The target is thioredoxin from the Terrabacteria group.

Target sequence: MLKAYEGQDFNEVIGQDRFVLVDFFATWCGPCKMLMPQLEALSEEQKDVPMVKVDIDNYRALAKETYGITSVPTLVLFKDGVEVGRQSGFAPKENVWKWIQSFK

Starting minibinder sequence: GLSREEKMKRQVQRLFSYYLEDDFQALAKRFINSLDEEGLELFLFYIAKFMDIRHPIIREIYEYAKERLRRLRQ

Backbone model:
């Protein structure tokens, strides 16, 4: 399940499992809307990687100050609570999964 | 070289890299004011294609560019 971030302690969110994927998005962003069903499907297929979406308009300081987000969508992958990679733009779920796997 | 369409795409991407800055709307209007008629047509096309023009922030920028294009054509 692609879960919406609702303001919980973010360190607990990204540390909840060995790998956590975060999607920084905006509701006005067309490519974000295309990516969302890809991530929904991937999250159901690969339940061992929690996936969370963050609306940059609702969490501006987190997006801007903590993670330096300058484009949407941006996927950030956390391993044991530490960012290990990021990628921007639309990608199909198969490419996202291959990317995640490259960090295992 | 890049086509005018690809140059506009890169310029809009650069503009939106400042989306979270406090003065984003002022930056966007300054960018729009620098465009000629063809540039405004490309900008409007790109925004409508890749963004939701019903969103208030996007709509304000889109309508500003439309009005500027209308004035240039008078």
């Amino acid at each position: 399940m692609l879960k919406a971030y609702e303001g919980q302690d973010f360190n607990e969110v990204i540390g909840q499992d060995r790998f956590v994927l975060v999607d920084f998005f905006a509701t006005w962003c067309g490519p974000c809307k295309m990516l969302m069903p890809q991530l929904e499907a991937l999250s159901e297929e690969q339940k061992d990687v929690p996936m969370v979406k963050v609306d940059i308009d609702n969490y501006r300081a987190l997006a801007k100050e903590t993670y330096g987000i300058t484009s949407v969508p941006t996927l950030v992958l956390f391993k044991d609570g530490v960012e290990v990679g990021r990628q921007s733009g639309f990608a199909p779920k198969e490419n996202v999964w291959k990317w995640i796997q490259s960090f295992k | 070289g890049l086509s005018r369409e690809e140059k506009m795409k890169r310029q809009v991407q650069r503009l939106f890299s400042y989306y979270l800055e406090d003065d984003f709307q002022a930056l966007a209007k300054r960018f729009i004011n620098s465009l000629d008629e063809e540039g405004l047509e490309l900008f409007l096309f790109y925004i409508a294609k890749f963004m939701d023009i019903r969103h208030p922030i996007i709509r304000e920028i889109y309508e500003y560019a439309k009005e500027r294009l209308r004035r240039l054509r008078q």

All structures and binding effects described here come from computer prediction, not from experiments.

What happens when the starting binder, our first template, receives the replacements Y19W, E21F and F50A?

Result: Computed binding goes down sharply. The binder's loop residue Tyr19 hydrogen-bonds to target Trp28 and Asp57 and rests against Ile56; tryptophan keeps the Asp57 bond but loses the Trp28 bond and the Ile56 contact. Phe21 lies against target Lys64 but cannot form Glu21's salt bridge, while Ala50 retains a backbone hydrogen bond to target Gly30. The lost polar contacts may explain the drop.

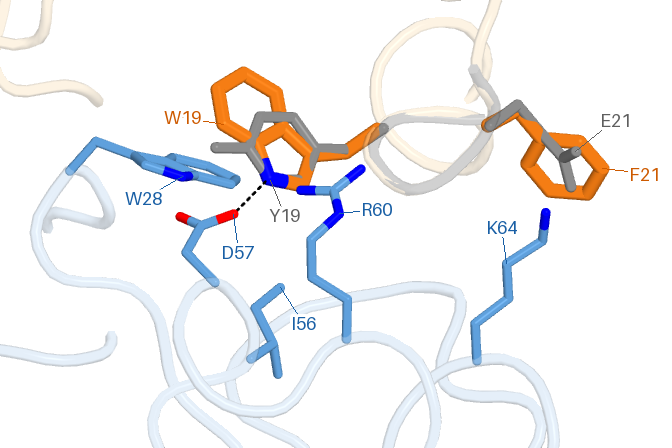
Y19W and E21F near target Trp28, Ile56, Asp57 and Lys64, with old side chains gray, new ones orange and target residues blue. Only one of the repeated predictions is pictured each time, with dashes for its possible hydrogen bonds; only those that persist from model to model count as bonds in the text.

How do the loop replacements Y19L, M51A and D52L fare?

Result: The variant ranks far worse, with no reliable binding arrangement. All three original residues touch target Trp28, and Asp52 also pairs with target Lys33. Losing an aromatic ring, a long nonpolar side chain and a charge together probably weakens this patch.

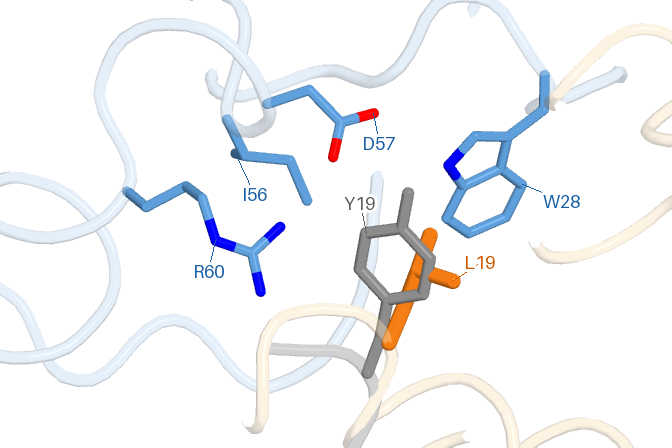
Y19L, overlaid on the template's pose, near target Trp28, Ile56 and Asp57.

What does I47V, in the binder's third helix, do?

Result: It is predicted to impair binding severely, and the binder's placement becomes uncertain. Ile47 has no steady contact with the target, so the interface offers no explanation. The missing methyl group may matter to the binder's own packing.

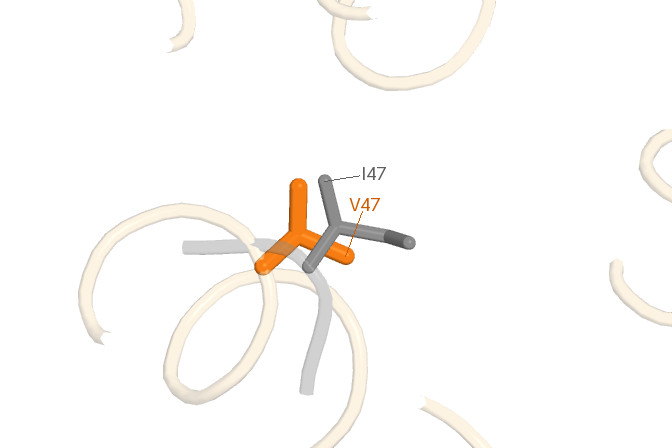
I47V, with no target residue close enough to draw.

What about F50N, in the same helix?

Result: This replacement is predicted to boost binding, and the variant becomes the template. Phenylalanine and asparagine make the same backbone hydrogen bond to target Gly30, so that contact does not explain the gain. A small polar side chain may suit the spot better than a large ring. In the new template, binder Asp52 no longer pairs with target Lys33.

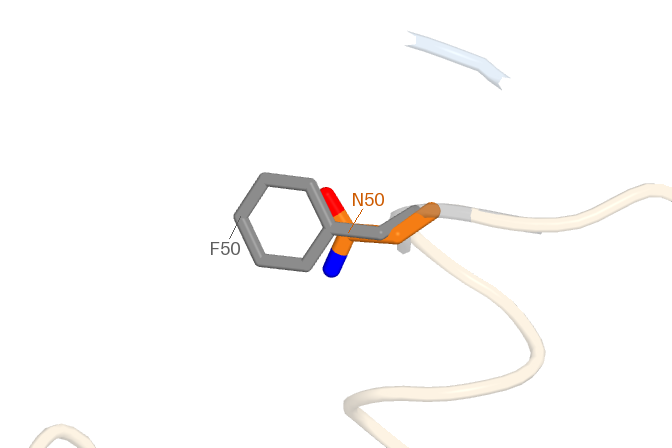
F50N, with no target residue close enough to draw.

With Asn50 in place, what is the effect of the loop replacement H55Y?

Result: Computed binding falls steeply, and the model cannot place the binder with confidence. His55 lies against target Trp28. Tyrosine is also aromatic but longer, and this template may not accommodate it without other adjustments.

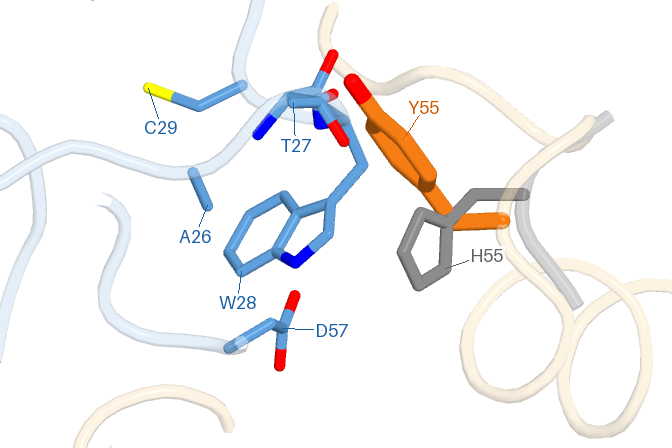
H55Y, overlaid on the template's pose, near target Thr27, Trp28 and Asp57.

And H55A?

Result: The variant ranks worse. Alanine still touches target Trp28, but a methyl group presumably covers less of the indole ring than histidine does.

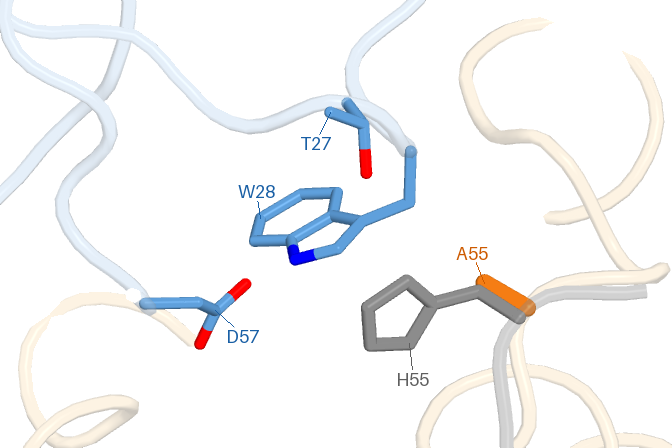
H55A near target Thr27, Trp28 and Asp57.

How does the template respond to Y19F, E21G and I57L?

Result: The combination is predicted to diminish binding greatly, leaving no dependable pose. Phenylalanine lacks Tyr19's hydrogen-bonding hydroxyl, and glycine gives up the salt bridge to target Lys64 while adding flexibility. Binder Ile57, in the fourth helix, only grazes target Asp57, so the loop changes are the likelier causes.

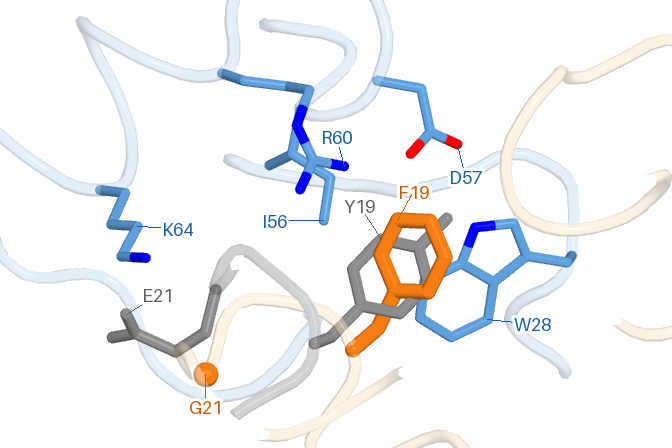
Y19F and E21G near target Trp28, Asp57 and Lys64.

What follows from Y19K, N50T and D52E?

Result: Computed binding drops heavily, and the complex is poorly defined. Lysine replaces the ring that fits against target Trp28 and Ile56 with a flexible, charged chain. Binder positions 50 and 52 make backbone hydrogen bonds to target Gly30 and Trp28, which a branched threonine or longer glutamate could disturb.

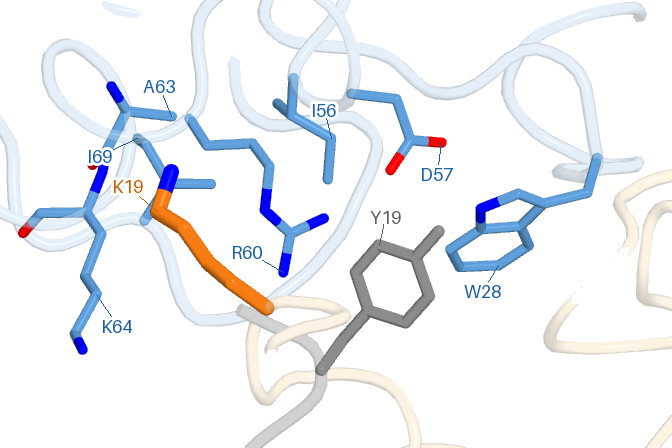
Y19K, overlaid on the template's pose, near target Trp28, Ile56 and Asp57.

Where do Y19L, E21D and N50K leave the design?

Result: It ranks much worse, without a trustworthy pose. Leucine cannot supply Tyr19's side-chain hydrogen bonds. Aspartate keeps Glu21's charge but may be too short to reach target Lys64, and Lys50 adds a positive charge near target Gly30. Their separate effects are unknown.

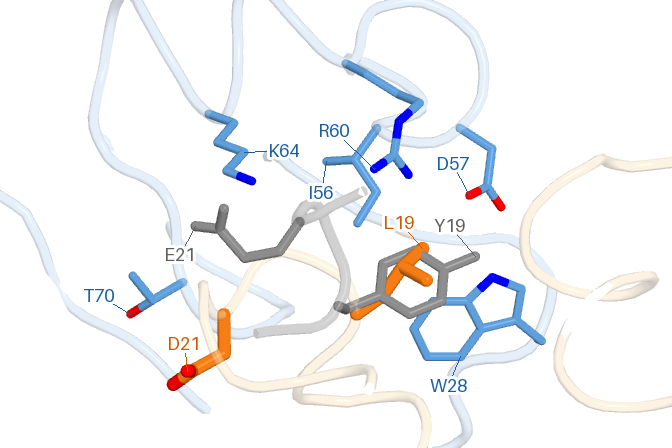
Y19L and E21D near target Trp28, Asp57 and Lys64.

What do E21W, H55M and I57N do together?

Result: They are predicted to impair binding strongly, and no clear docking emerges. Tryptophan removes the charge facing target Lys64, and methionine removes a ring beside target Trp28. Asparagine makes a nonpolar helix position polar, which might also unsettle the binder's fold.

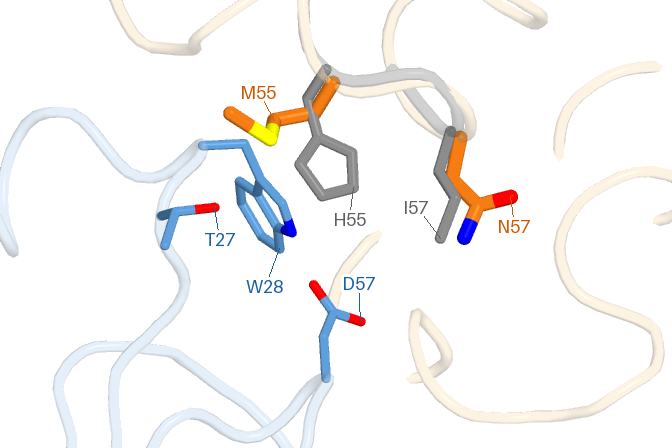
H55M and I57N, overlaid on the template's pose, near target Thr27, Trp28 and Asp57.

Does L40A, in the third helix, make a difference?

Result: Computed binding stays about the same, and the template keeps Leu40. Neither leucine nor alanine contacts the target consistently, which fits the neutral outcome.

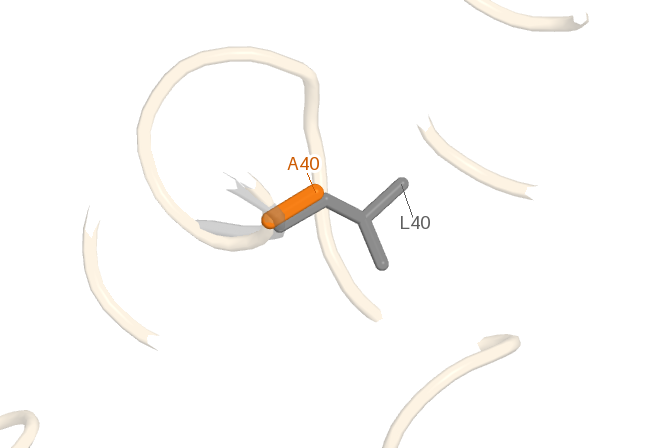
L40A, with no target residue close enough to draw.

How does a variant with E21K, M51F and H55N compare?

Result: It ranks far worse, and its position on the target is unresolved. Lys21 would put a positive charge opposite target Lys64, turning attraction into likely repulsion. The other replacements reshape two residues that lie against target Trp28, and may contribute too.

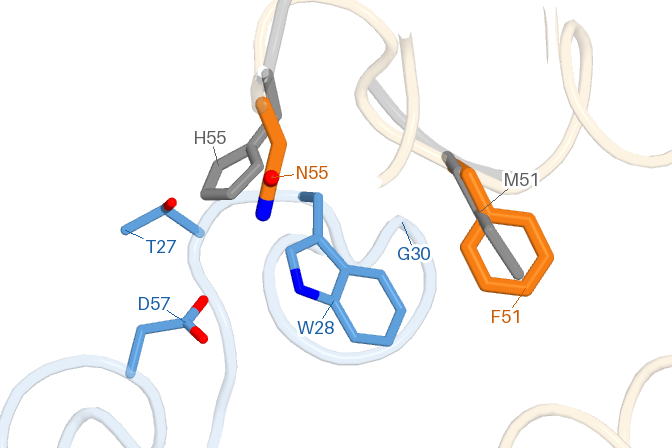
H55N and M51F, overlaid on the template's pose, near target Trp28, Gly30 and Asp57.

What comes of R54S, H55N and I58M?

Result: Computed binding goes down. Serine removes the binder's Arg54 loop charge from beside the equally positive target Lys33, which should help. Asn55 and the fourth helix's Met58 both still touch target Trp28, but perhaps fit it less well than histidine and isoleucine.

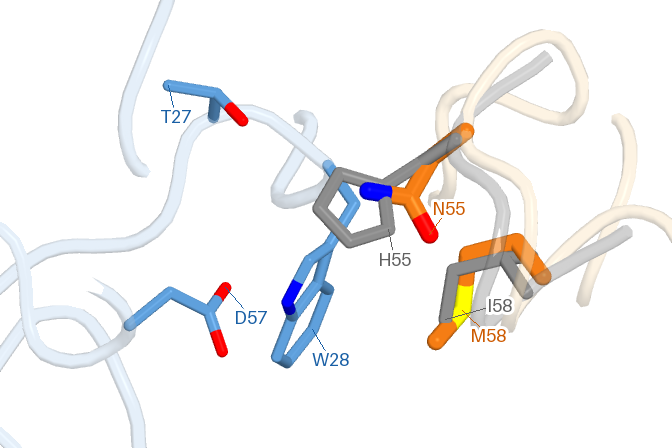
H55N and I58M near target Thr27, Trp28 and Asp57.

What happens with the aromatic exchanges F16Y, Y19F and H55Y?

Result: A large loss of binding is predicted, with no credible pose. All three positions touch target Trp28. Phe16, in the first helix, gains a hydroxyl, while Tyr19 loses one. H55Y alone already ranks far worse on this template, so the other two cannot be judged.

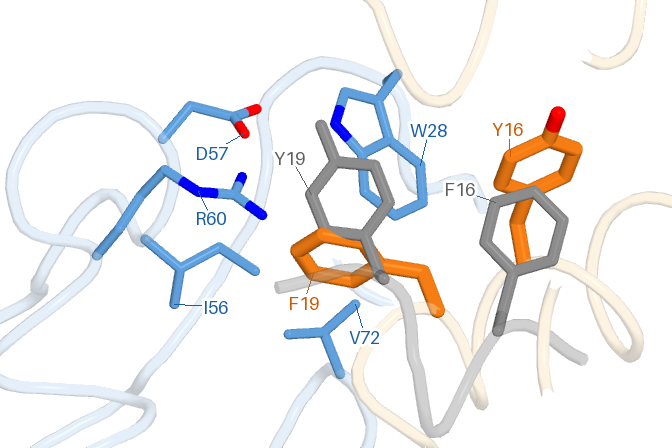
Y19F and F16Y near target Trp28, Ile56 and Asp57.

And with F16L, Y19F and E21K?

Result: The variant ranks much worse, and the model settles on no firm arrangement. Leucine removes a ring from beside target Trp28, phenylalanine drops Tyr19's hydroxyl, and lysine reverses the charge facing target Lys64. Any of these could be responsible.

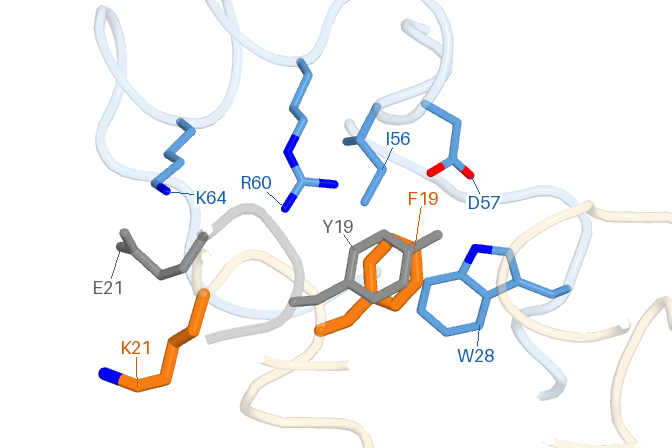
Y19F and E21K near target Trp28, Asp57 and Lys64.

What is the effect of R54N, H55Y and R59K?

Result: Together they are predicted to improve binding, and all three enter the template. Tyr55 keeps the contact with target Trp28 and adds a hydrogen bond to target Asp57. Asn54 makes no steady contact but removes the like charge near target Lys33. Position 59, in the fourth helix, stays clear of the target with either residue. Since H55Y alone ranks far worse, tyrosine apparently needs one or both accompanying replacements.

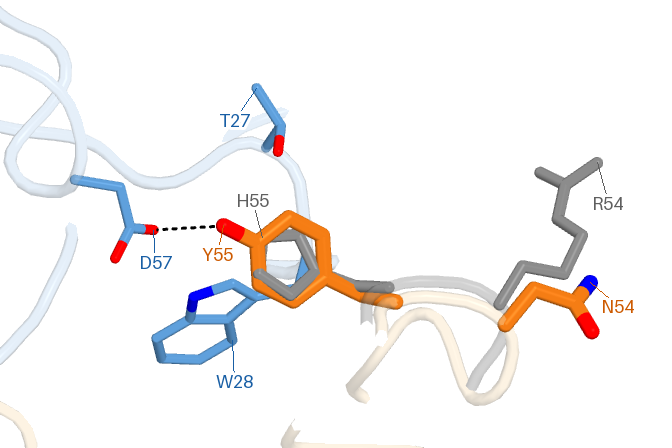
H55Y and R54N near target Thr27, Trp28 and Asp57.

The best design overall carries F50N, R54N, H55Y and R59K. It ranks far better than the start, and its interface is predicted with confidence.

Final sequence: GLSREEKMKRQVQRLFSYYLEDDFQALAKRFINSLDEEGLELFLFYIAKNMDINYPIIKEIYEYAKERLRRLRQ

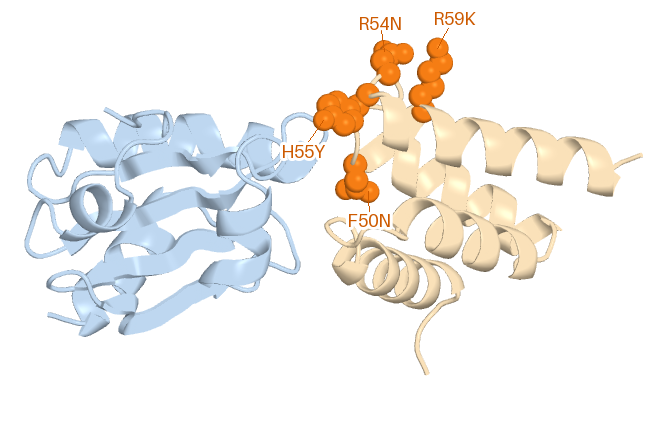
The final complex, with the target pale blue, the binder pale orange and side chains that differ from the start as orange spheres.

The predictions favor a binder that surrounds target Trp28 with aromatic and nonpolar side chains, here Phe16, Tyr19, Met51, Tyr55 and Ile58. Both tyrosines also hydrogen-bond to target Asp57, although Tyr55 is favored only alongside the replacements at 54 and 59. Backbone hydrogen bonds from binder Asn50 and Asp52 hold target Gly30 and Trp28, with asparagine preferred over phenylalanine at 50.

Nearby, the favored design sets nonpolar Leu20 against target Ile56, Arg60, Ala63 and Lys64, small Ser17 against target Thr70, and acidic Glu21 opposite target Lys64. Positions 17 and 20 are never varied. Every variant that replaces Tyr19 or Glu21 ranks far worse, though always with other changes present.

The predictions argue against shrinking position 55 to alanine, trimming Ile47 to valine despite its lack of target contact and, more tentatively, placing positive charges opposite target Lys33 or Lys64.